Student: The target is a Rieske (2Fe-2S) protein from Bacteroidota, and the binder is a three-helix miniprotein of 63 residues.
Target sequence: MNRKKFIRSCGLACAGLIGTLPVMHSCTSSRLIPGTISGDELIIPLTAFETRNGNTVYQKKYIVVENERLKYPICIYRISEVEYSALWMRCTHQGTELQVFGERLQCPAHGSEFSRNGEVHEGPASEPLRTFQYRISGNNIHLSLKAI
Starting binder, our first template: RERRIRRFFRMMQYYAPRDPRAMLELYQYLYNELSDEERERYAPIFQFFYNLYRRYYRRYYRQ

Modelled complex:
């Protein structure tokens, strides 16, 4: 599948109103953050949550992290300044990749929904998402990729 | 800034029946670029587009 190539190609084109009509089909790649795998950890800089508008910096509610060795992306919600929730974006019903809708993850196949802590909000899925343990070290968040 | 945000919503409305994936991409981008105050202010509009996407997207998957 060429999803990763398509997504990377789109990121620069999504920057403003000028590229709205024909270019918007290619604008998803700016939302994927490449993570670095070191040992059994996935490492992401905390600055990945920053977005800038003029002289004001806002904090994103979530980032979606990818790496070539991961079959699914990981959604990391920023719950507070000190609390995060990292979720495997694989629907527990039949393994469809999830989509992020604000503070919910939605499965496009059969309509399952999950909260930002991975609990089932709406079926047919009946089990929570896989989560990742994390630690903050310096300016990075480190997710443990070890099996729970 | 408000004028720019409203233009995004107009584009989302245009794409919703024509290209639901494009509408989703606009939704995801805008939601994550707003401040907490702006997200709360426009929450009903985001809910409207989420419900609209679910309606159109289910058509594509059922066929």
């Amino acid at each position: 599948m060429n999803r990763k190539k398509f997504i990377r190609s789109c990121g620069l084109a999504c920057a403003g109103l000028i590229g709205t009509l024909p270019v918007m089909h290619s604008c998803t790649s700016s939302r994927l953050i490449p993570g670095t795998i070191s040992g059994d950890e996935l490492i992401i800089p905390l600055t990945a949550f920053e977005t800038r508008n003029g002289n004001t910096v806002y904090q994103k509610k979530y980032i979606v992290v990818e790496n070539e060795r991961l079959k699914y992306p990981i959604c990391i919600y920023r719950i507070s300044e000190v609390e995060y929730s990292a979720l495997w974006m694989r629907c527990t019903h039949q393994g469809t990749e999830l989509q992020v809708f604000g503070e919910r993850l939605q499965c496009p196949a059969h309509g399952s929904e999950f909260s930002r802590n991975g609990e089932v909000h709406e079926g047919p899925a009946s089990e929570p998402l896989r989560t990742f343990q994390y630690r903050i070290s310096g300016n990075n968040i480190h997710l443990s990729l070890k099996a729970i | 800034r408000e004028r720019r945000i409203r233009r995004f919503f107009r584009m989302m409305q245009y794409y919703a029946p024509r290209d639901p994936r494009a509408m989703l991409e606009l939704y995801q981008y805008l939601y994550n670029e707003l401040s907490d105050e702006e997200r709360e202010r426009y929450a009903p509009i985001f809910q409207f587009f989420y419900n609209l996407y679910r309606r159109y997207y289910r058509r594509y998957y059922r066929q």
Every structure and every binding change we discuss is a model's computation, not a measurement. First candidate: L24N with E33Q, both on helix 2. How does the pair alter the interaction between binder and target?

Tutor: The interaction is predicted to be strongly diminished, so the template stays. In the template, L24 rests against the target's Q99 and F101, while E33 hydrogen-bonds to the target's T51. The model finds no reliable placement for either new side chain. Polar asparagine is probably a poorer neighbor for F101 than greasy leucine, but the two changes came together, so neither can be blamed alone.

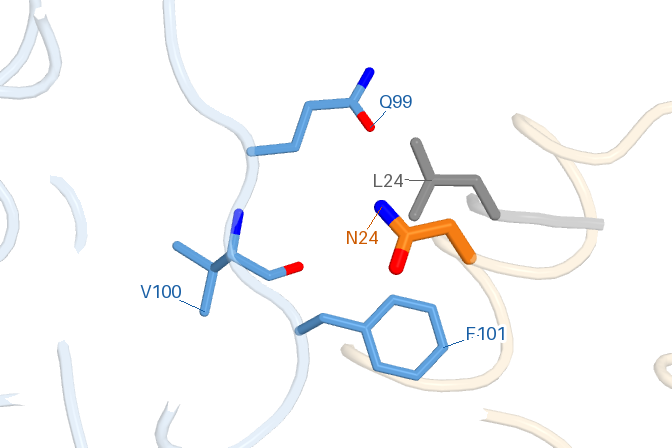
L24N on the binder, old side chain gray and new one orange, near the target's Q99, V100 and F101 in blue. The close-ups each come from a single predicted structure, whose polar contacts are dashed; the text goes by what most predictions agree on, which may be fewer bonds.

Student: Next, E25V on helix 2 with R39L and R54A on helix 3. Up, down, or flat?

Tutor: Flat, by prediction, and the template stays. E25 sits against the target's T28; V25 moves to C27 as the whole pose shifts. L39 still lies against the target's K61, as R39 did, without placing a like charge beside it. A54 gives up the salt bridges R54 makes with the target's E113 and E122. Gains and losses may cancel, but the trio can't be untangled.

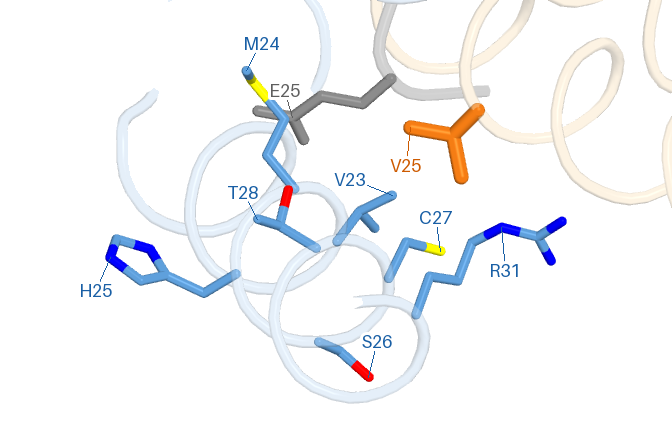
E25V on the binder, with the target's V23, M24, H25, S26, C27, T28 and R31.

Student: Now three changes on helix 3: D36M, Y50F and Y53F. Hypothetically, would they make this binder better or worse at binding the target?

Tutor: Worse, the model expects, so the template is kept. D36 forms a salt bridge with the target's K61. Y50 hydrogen-bonds to the target's E113 and lies against F101 and R104; Y53 hydrogen-bonds to Q99 and also covers F101. The new contacts can't be read with confidence. Phenylalanine keeps the ring but not the hydroxyl, and methionine has no charge, so lost polar partners are a likely cause, though not one that can be pinned to a single change.

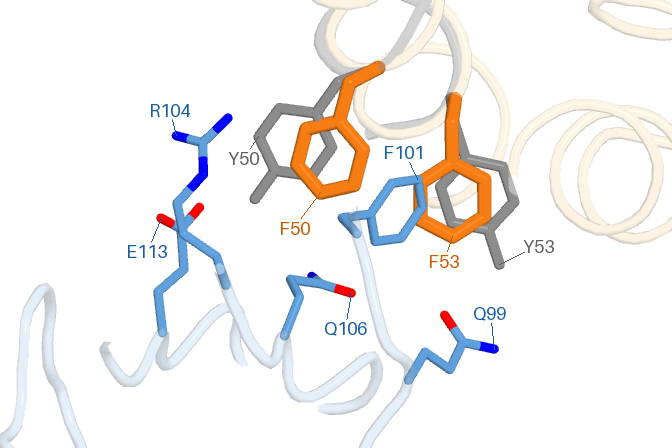
Y50F and Y53F laid onto the earlier design's pose, near the target's Q99, F101, R104, Q106 and E113.

Student: N32I is a single change near the end of helix 2. Should it go into the affinity-maturation round?

Tutor: No; it is predicted to undermine binding badly, and the template stands. The N32 side chain hydrogen-bonds to the backbone of the target's K61 and Y62 and nestles against K60 and Y62. No trustworthy pose emerges for I32. Isoleucine has no polar group to make those hydrogen bonds, which probably explains the drop.

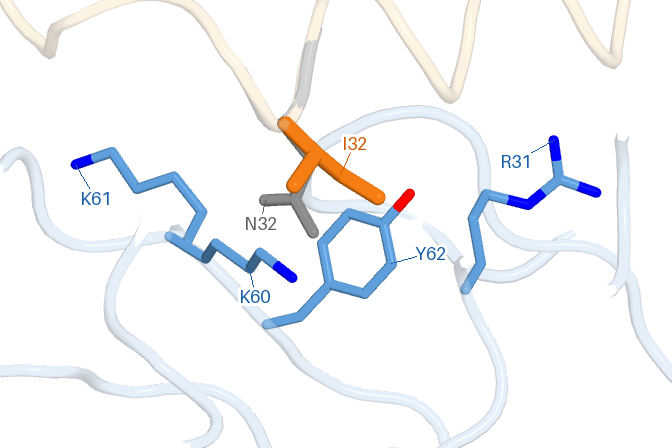
N32I laid onto the earlier design's pose, near the target's R31, K60, K61 and Y62.

Student: What about N32V, a smaller greasy residue, combined with R39Y on helix 3? Is that an upgrade?

Tutor: No, a large downgrade by prediction; the template is unchanged. Valine, like isoleucine, can't replace asparagine's hydrogen bonds to the target's K61 and Y62. R39 starts out against K61, a like charge, and where Y39 would go is unclear. The loss at N32 is the likelier reason, but this candidate says little about tyrosine at 39.

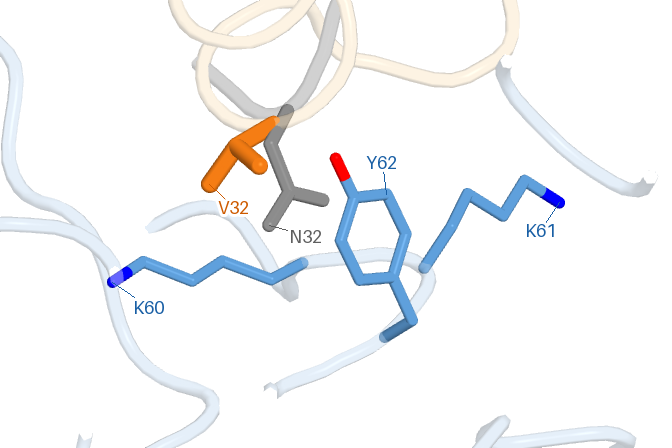
N32V laid onto the earlier design's pose, near the target's K60, K61 and Y62.

Student: Then take position 39 by itself: R39Q. Should it be avoided?

Tutor: Yes, binding is predicted to drop, and the template remains. R39 lies along the target's K61 despite their matching positive charges. Glutamine removes that clash of charge, yet the candidate still fares worse and its pose is uncertain. Losing the repulsion is evidently not enough by itself, and the contacts don't explain the rest.

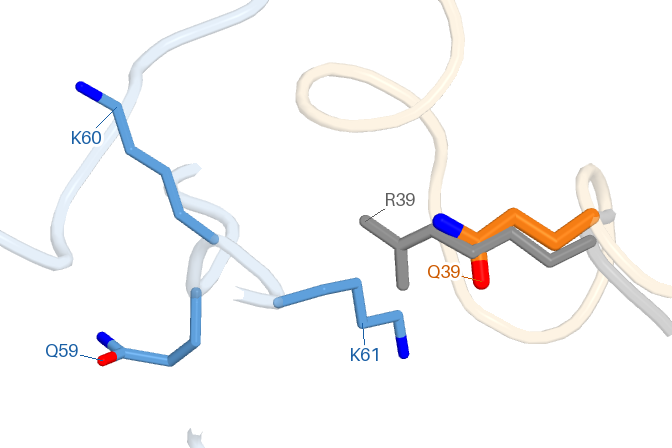
R39Q on the binder, near the target's Q59, K60 and K61.

Student: Over on helix 1, Y15F takes only a hydroxyl away. How does it alter the interaction?

Tutor: It leaves the predicted interaction about unaltered, so the template is not replaced. Y15 rests on the target's L21, whereas F15 only grazes S9. Elsewhere, R39 gains a hydrogen bond to the backbone of the target's Q59, and Y50 loses its contact with R104. These small trades may roughly balance.

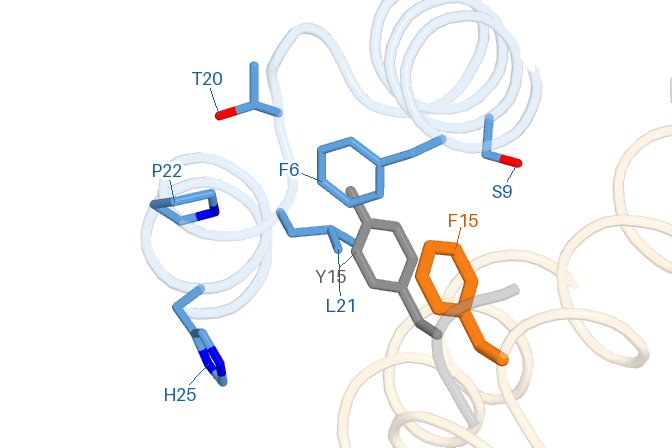
Y15F on the binder, near the target's F6, S9, T20, L21, P22 and H25.

Student: Back to helix 2 for L24Y, paired with R39P on helix 3. Up, down, or flat?

Tutor: Down, according to the model, and the template holds. L24 covers the target's Q99 and F101, and R39 lies against K61. Neither replacement gets a dependable position. Tyrosine is bulkier and more polar than leucine, so it may not suit the same space, but R39P could equally be responsible.

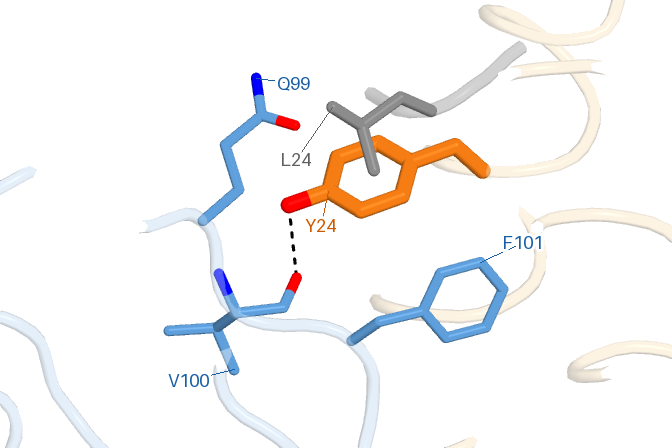
L24Y on the binder, near the target's Q99, V100 and F101.

Student: R4Y is near the start of helix 1. Would it make the binder better or worse?

Tutor: Neither better nor worse, by prediction; the template stays. R4 has no lasting contact with the target, and neither does Y4. The one recorded gain is at another position, where the binder's Y29 comes to rest on the target's R31. With no contact at position 4 to lose, a flat result is unsurprising.

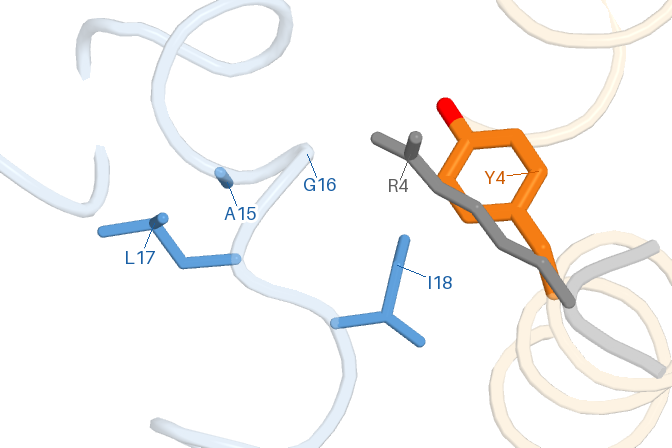
R4Y on the binder, near the target's A15, G16, L17 and I18.

Student: E33P puts a proline near the end of helix 2. Does it belong in the affinity-maturation round?

Tutor: No; it is predicted to undermine binding, so the template carries on. E33 hydrogen-bonds to the target's T51 and sits against it. The model can't place P33 with confidence. Proline's side chain has no polar group to offer T51, which probably contributes.

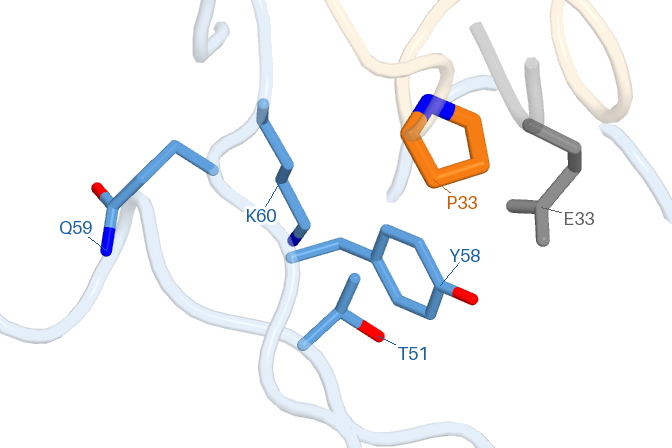
E33P on the binder, near the target's T51, Y58, Q59 and K60.

Student: And Y57D, toward the far end of helix 3: an upgrade?

Tutor: No, a steep downgrade in the model, and the template is kept. Y57 lies against the target's P108. Aspartate is small, charged and without a ring, so it likely can't offer the same surface to a proline. Its actual position is not resolved.

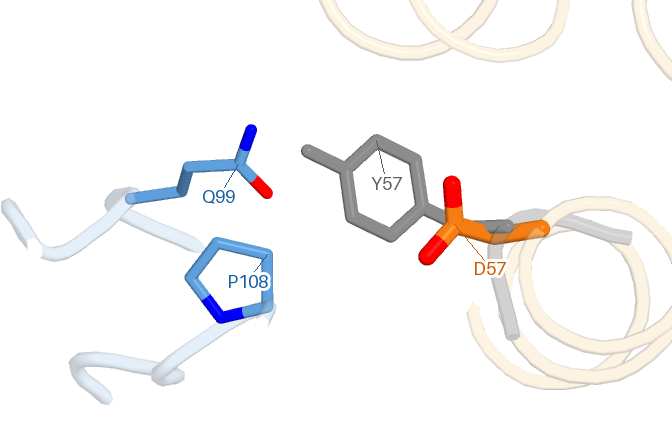
Y57D laid onto the earlier design's pose, near the target's Q99 and P108.

Student: Three more on helix 3, then: A43R, I45H and F48Y. Should they be avoided?

Tutor: No, together they are predicted to boost binding, and this candidate becomes the template. Curiously, none of the three positions has a steady target contact before or after. Instead the pose shifts: R4 hydrogen-bonds to the backbone of the target's G16, F8 meets A13, and M11 meets F6. Why these changes bring that about isn't visible in the contacts, and no one of them can take the credit.

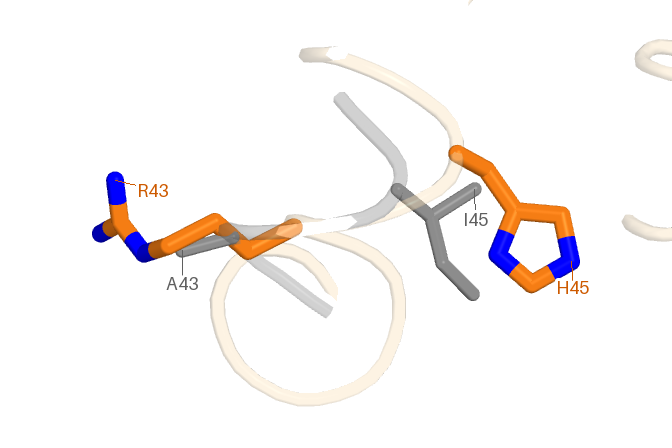
A43R and I45H on the binder, with no target residue close enough to be drawn.

Student: Starting from that template, R4E on helix 1 joins M23F on helix 2. How does this alter the interaction?

Tutor: The interaction is predicted to be enhanced, so the pair is carried forward. E4 still lies against the target's G16 and L17, but without R4's hydrogen bond to the G16 backbone. F23, like M23, has no steady contact. The pose shifts again, and F8 and M11 lose their contacts with the target's A13 and F6. On contacts alone this looks like a loss, so the gain goes unexplained.

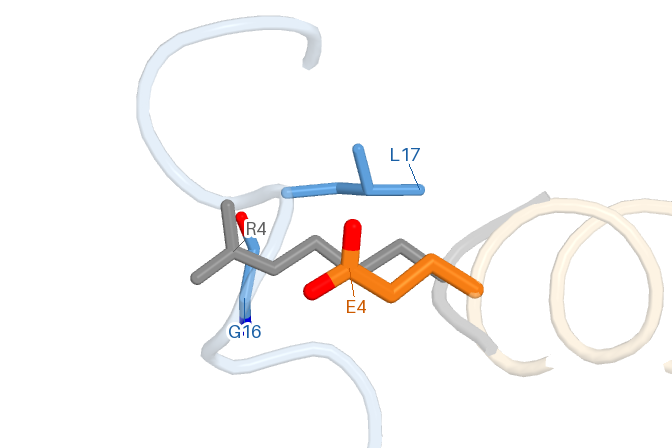
R4E on the binder, near the target's G16 and L17.

Student: Position 32 again, this time with an aromatic: N32F. Up, down, or flat?

Tutor: Down, and far down, in the prediction; the template stays. N32 still hydrogen-bonds to the backbone of the target's K61 and Y62. Phenylalanine brings a large ring but no polar group, so the same loss probably applies as with isoleucine. The model settles on no clear pose for it.

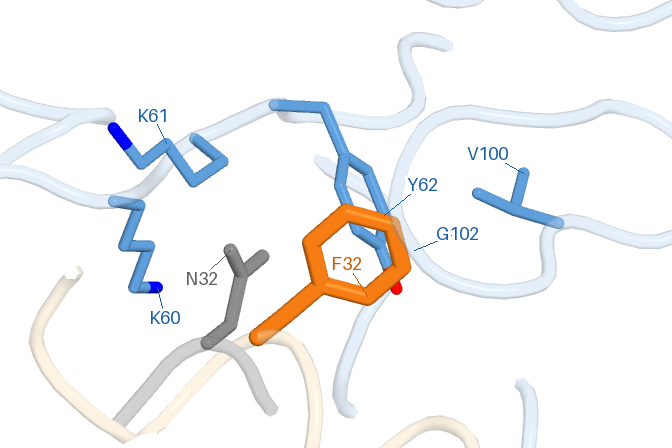
N32F laid onto the earlier design's pose, near the target's K60, K61, Y62, V100 and G102.

Student: Consider L24M on helix 2 with R54M on helix 3. Better or worse?

Tutor: Much worse, the model predicts, so the template is unchanged. L24 covers the target's Q99 and F101; R54 holds salt bridges to E113 and E122. Methionine can't make salt bridges, but R54A lost them earlier, in different company, without a penalty. The contacts therefore don't settle which change does the harm.

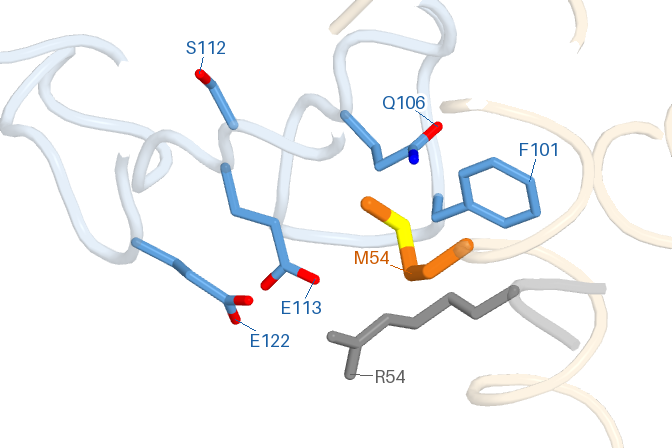
R54M laid onto the earlier design's pose, near the target's F101, Q106, S112, E113 and E122.

Student: Y29E is in the middle of helix 2. Should it go into the affinity-maturation round?

Tutor: No; it is predicted to undermine binding severely, and the template remains. Y29 only skims the target's G19, T20 and R31, so the size of the drop is surprising. E29 has no dependable pose. Losing the aromatic ring may matter more than those light contacts suggest.

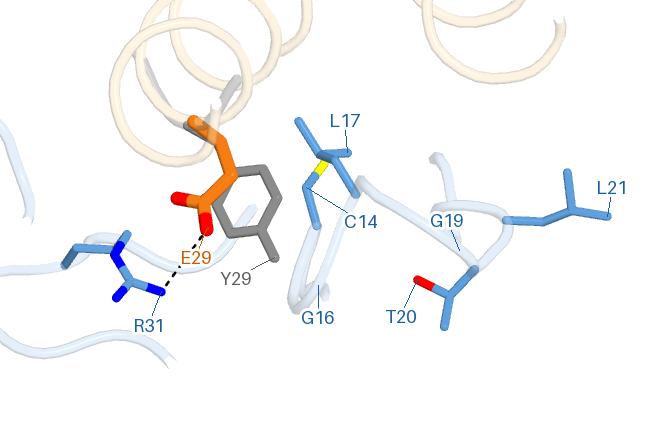
Y29E on the binder, near the target's C14, G16, L17, G19, T20, L21 and R31.

Student: Suppose position 29 becomes asparagine instead, with a shorter acid on helix 1: E4D and Y29N. Is that an upgrade?

Tutor: No, a large downgrade by prediction; the template stands. D4 loses E4's contact with the target's G16 and L17, N29 merely brushes R31, and E25 drops its contact with C27 as the pose shifts. Both new side chains are smaller, which likely costs surface, but their shares can't be separated.

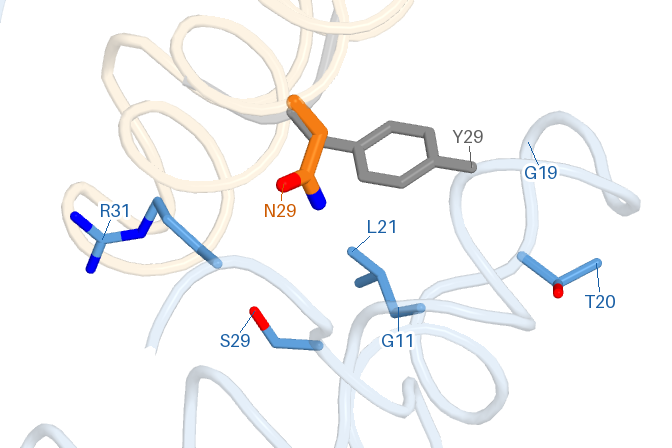
Y29N on the binder, near the target's G11, G19, T20, L21, S29 and R31.

Student: Position 39 once more, alone and aromatic: R39F. Should it be avoided?

Tutor: No, it is predicted to boost binding, and it becomes part of the template. R39 lies against the target's K61, a like charge; F39 covers both K61 and E103. With the shifted pose, F23 reaches F101, Y27 reaches G102, and the backbone of Y31 hydrogen-bonds to K61. In exchange, E25 loses C27, Y50 loses Q106, and D36 loses its salt bridge with K61. A broad ring without a positive charge probably suits this spot.

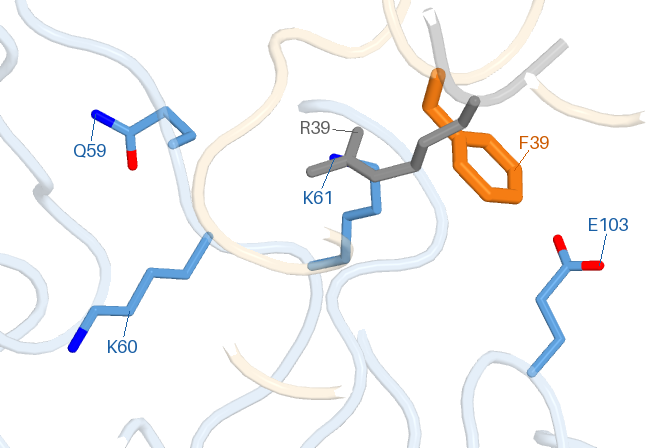
R39F on the binder, near the target's Q59, K60, K61 and E103.

Student: From there, R55Y and R58E, both late in helix 3. How do they alter the interaction?

Tutor: They leave the predicted interaction about unaltered, so the template is retained. Neither arginine has a steady target contact. Y55 has none either, while E58 ends up near the target's E122, a like charge. Y57 gains a hydrogen bond to the backbone of the target's G111 and rests on that residue. The unfavorable charge pairing may offset that gain.

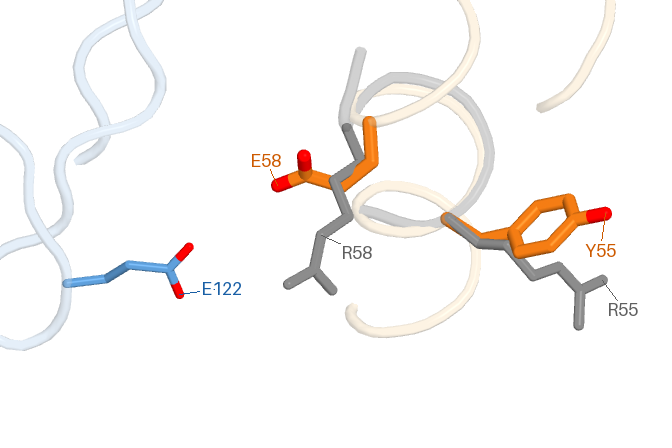
R55Y and R58E, with the old binder laid onto the new pose, near the target's E122.

Student: So which design ends up as the overall best?

Tutor: The template carrying A43R, I45H, F48Y, R4E, M23F and R39F. It is predicted to bind far better than the starting design.
Final binder: REREIRRFFRMMQYYAPRDPRAFLELYQYLYNELSDEEFERYRPHFQYFYNLYRRYYRRYYRQ

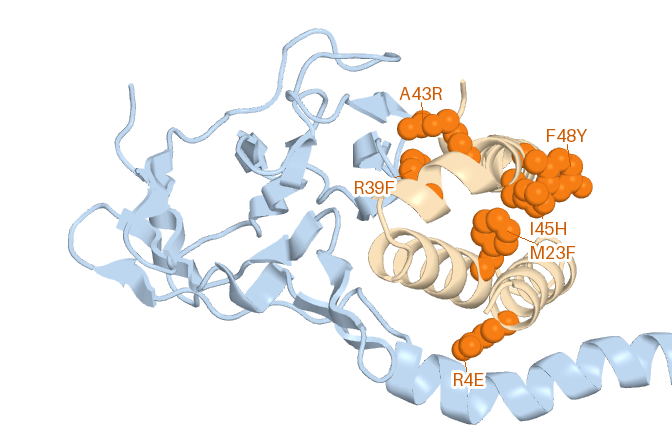
The whole final complex, target pale blue and binder pale orange, with side chains that differ from the start as orange spheres.

Student: What does this target seem to want from a binder?

Tutor: The predictions favor a greasy, largely aromatic surface over the target's F101, supplied in the final design by F23, L24, Y27, Y50 and Y53. Every candidate that replaces L24 falls, though always with a partner change, so leucine is a sensible but unproven choice. Y50 also hydrogen-bonds to E113, a reason to be wary of trimming its hydroxyl.

The clearest lesson is N32. Keep a side chain that can hydrogen-bond to the backbone of the target's K61 and Y62; isoleucine and phenylalanine each fail alone, and valine fails in a pair. Next to it, E33 should keep its hydrogen bond to T51, and proline is best avoided there.

At position 39, beside K61 and E103, the predictions favor phenylalanine and disfavor glutamine; the other replacements came with partners. Keep an aromatic at 29, where glutamate does badly alone and asparagine does badly in a pair. Avoid aspartate at 57, even though Y61 is the residue covering P108 in the final pose.

Charge should complement the target: in the final design R43 pairs with E103, D36 with R78, and R54 with E113 and E122. The evidence on R54 is mixed, however, since its loss was tolerated in one combination and not in another. Finally, the helpful changes at 43, 45 and 48 came as a set, as did those at 4 and 23, so the predictions support each group, not any single member.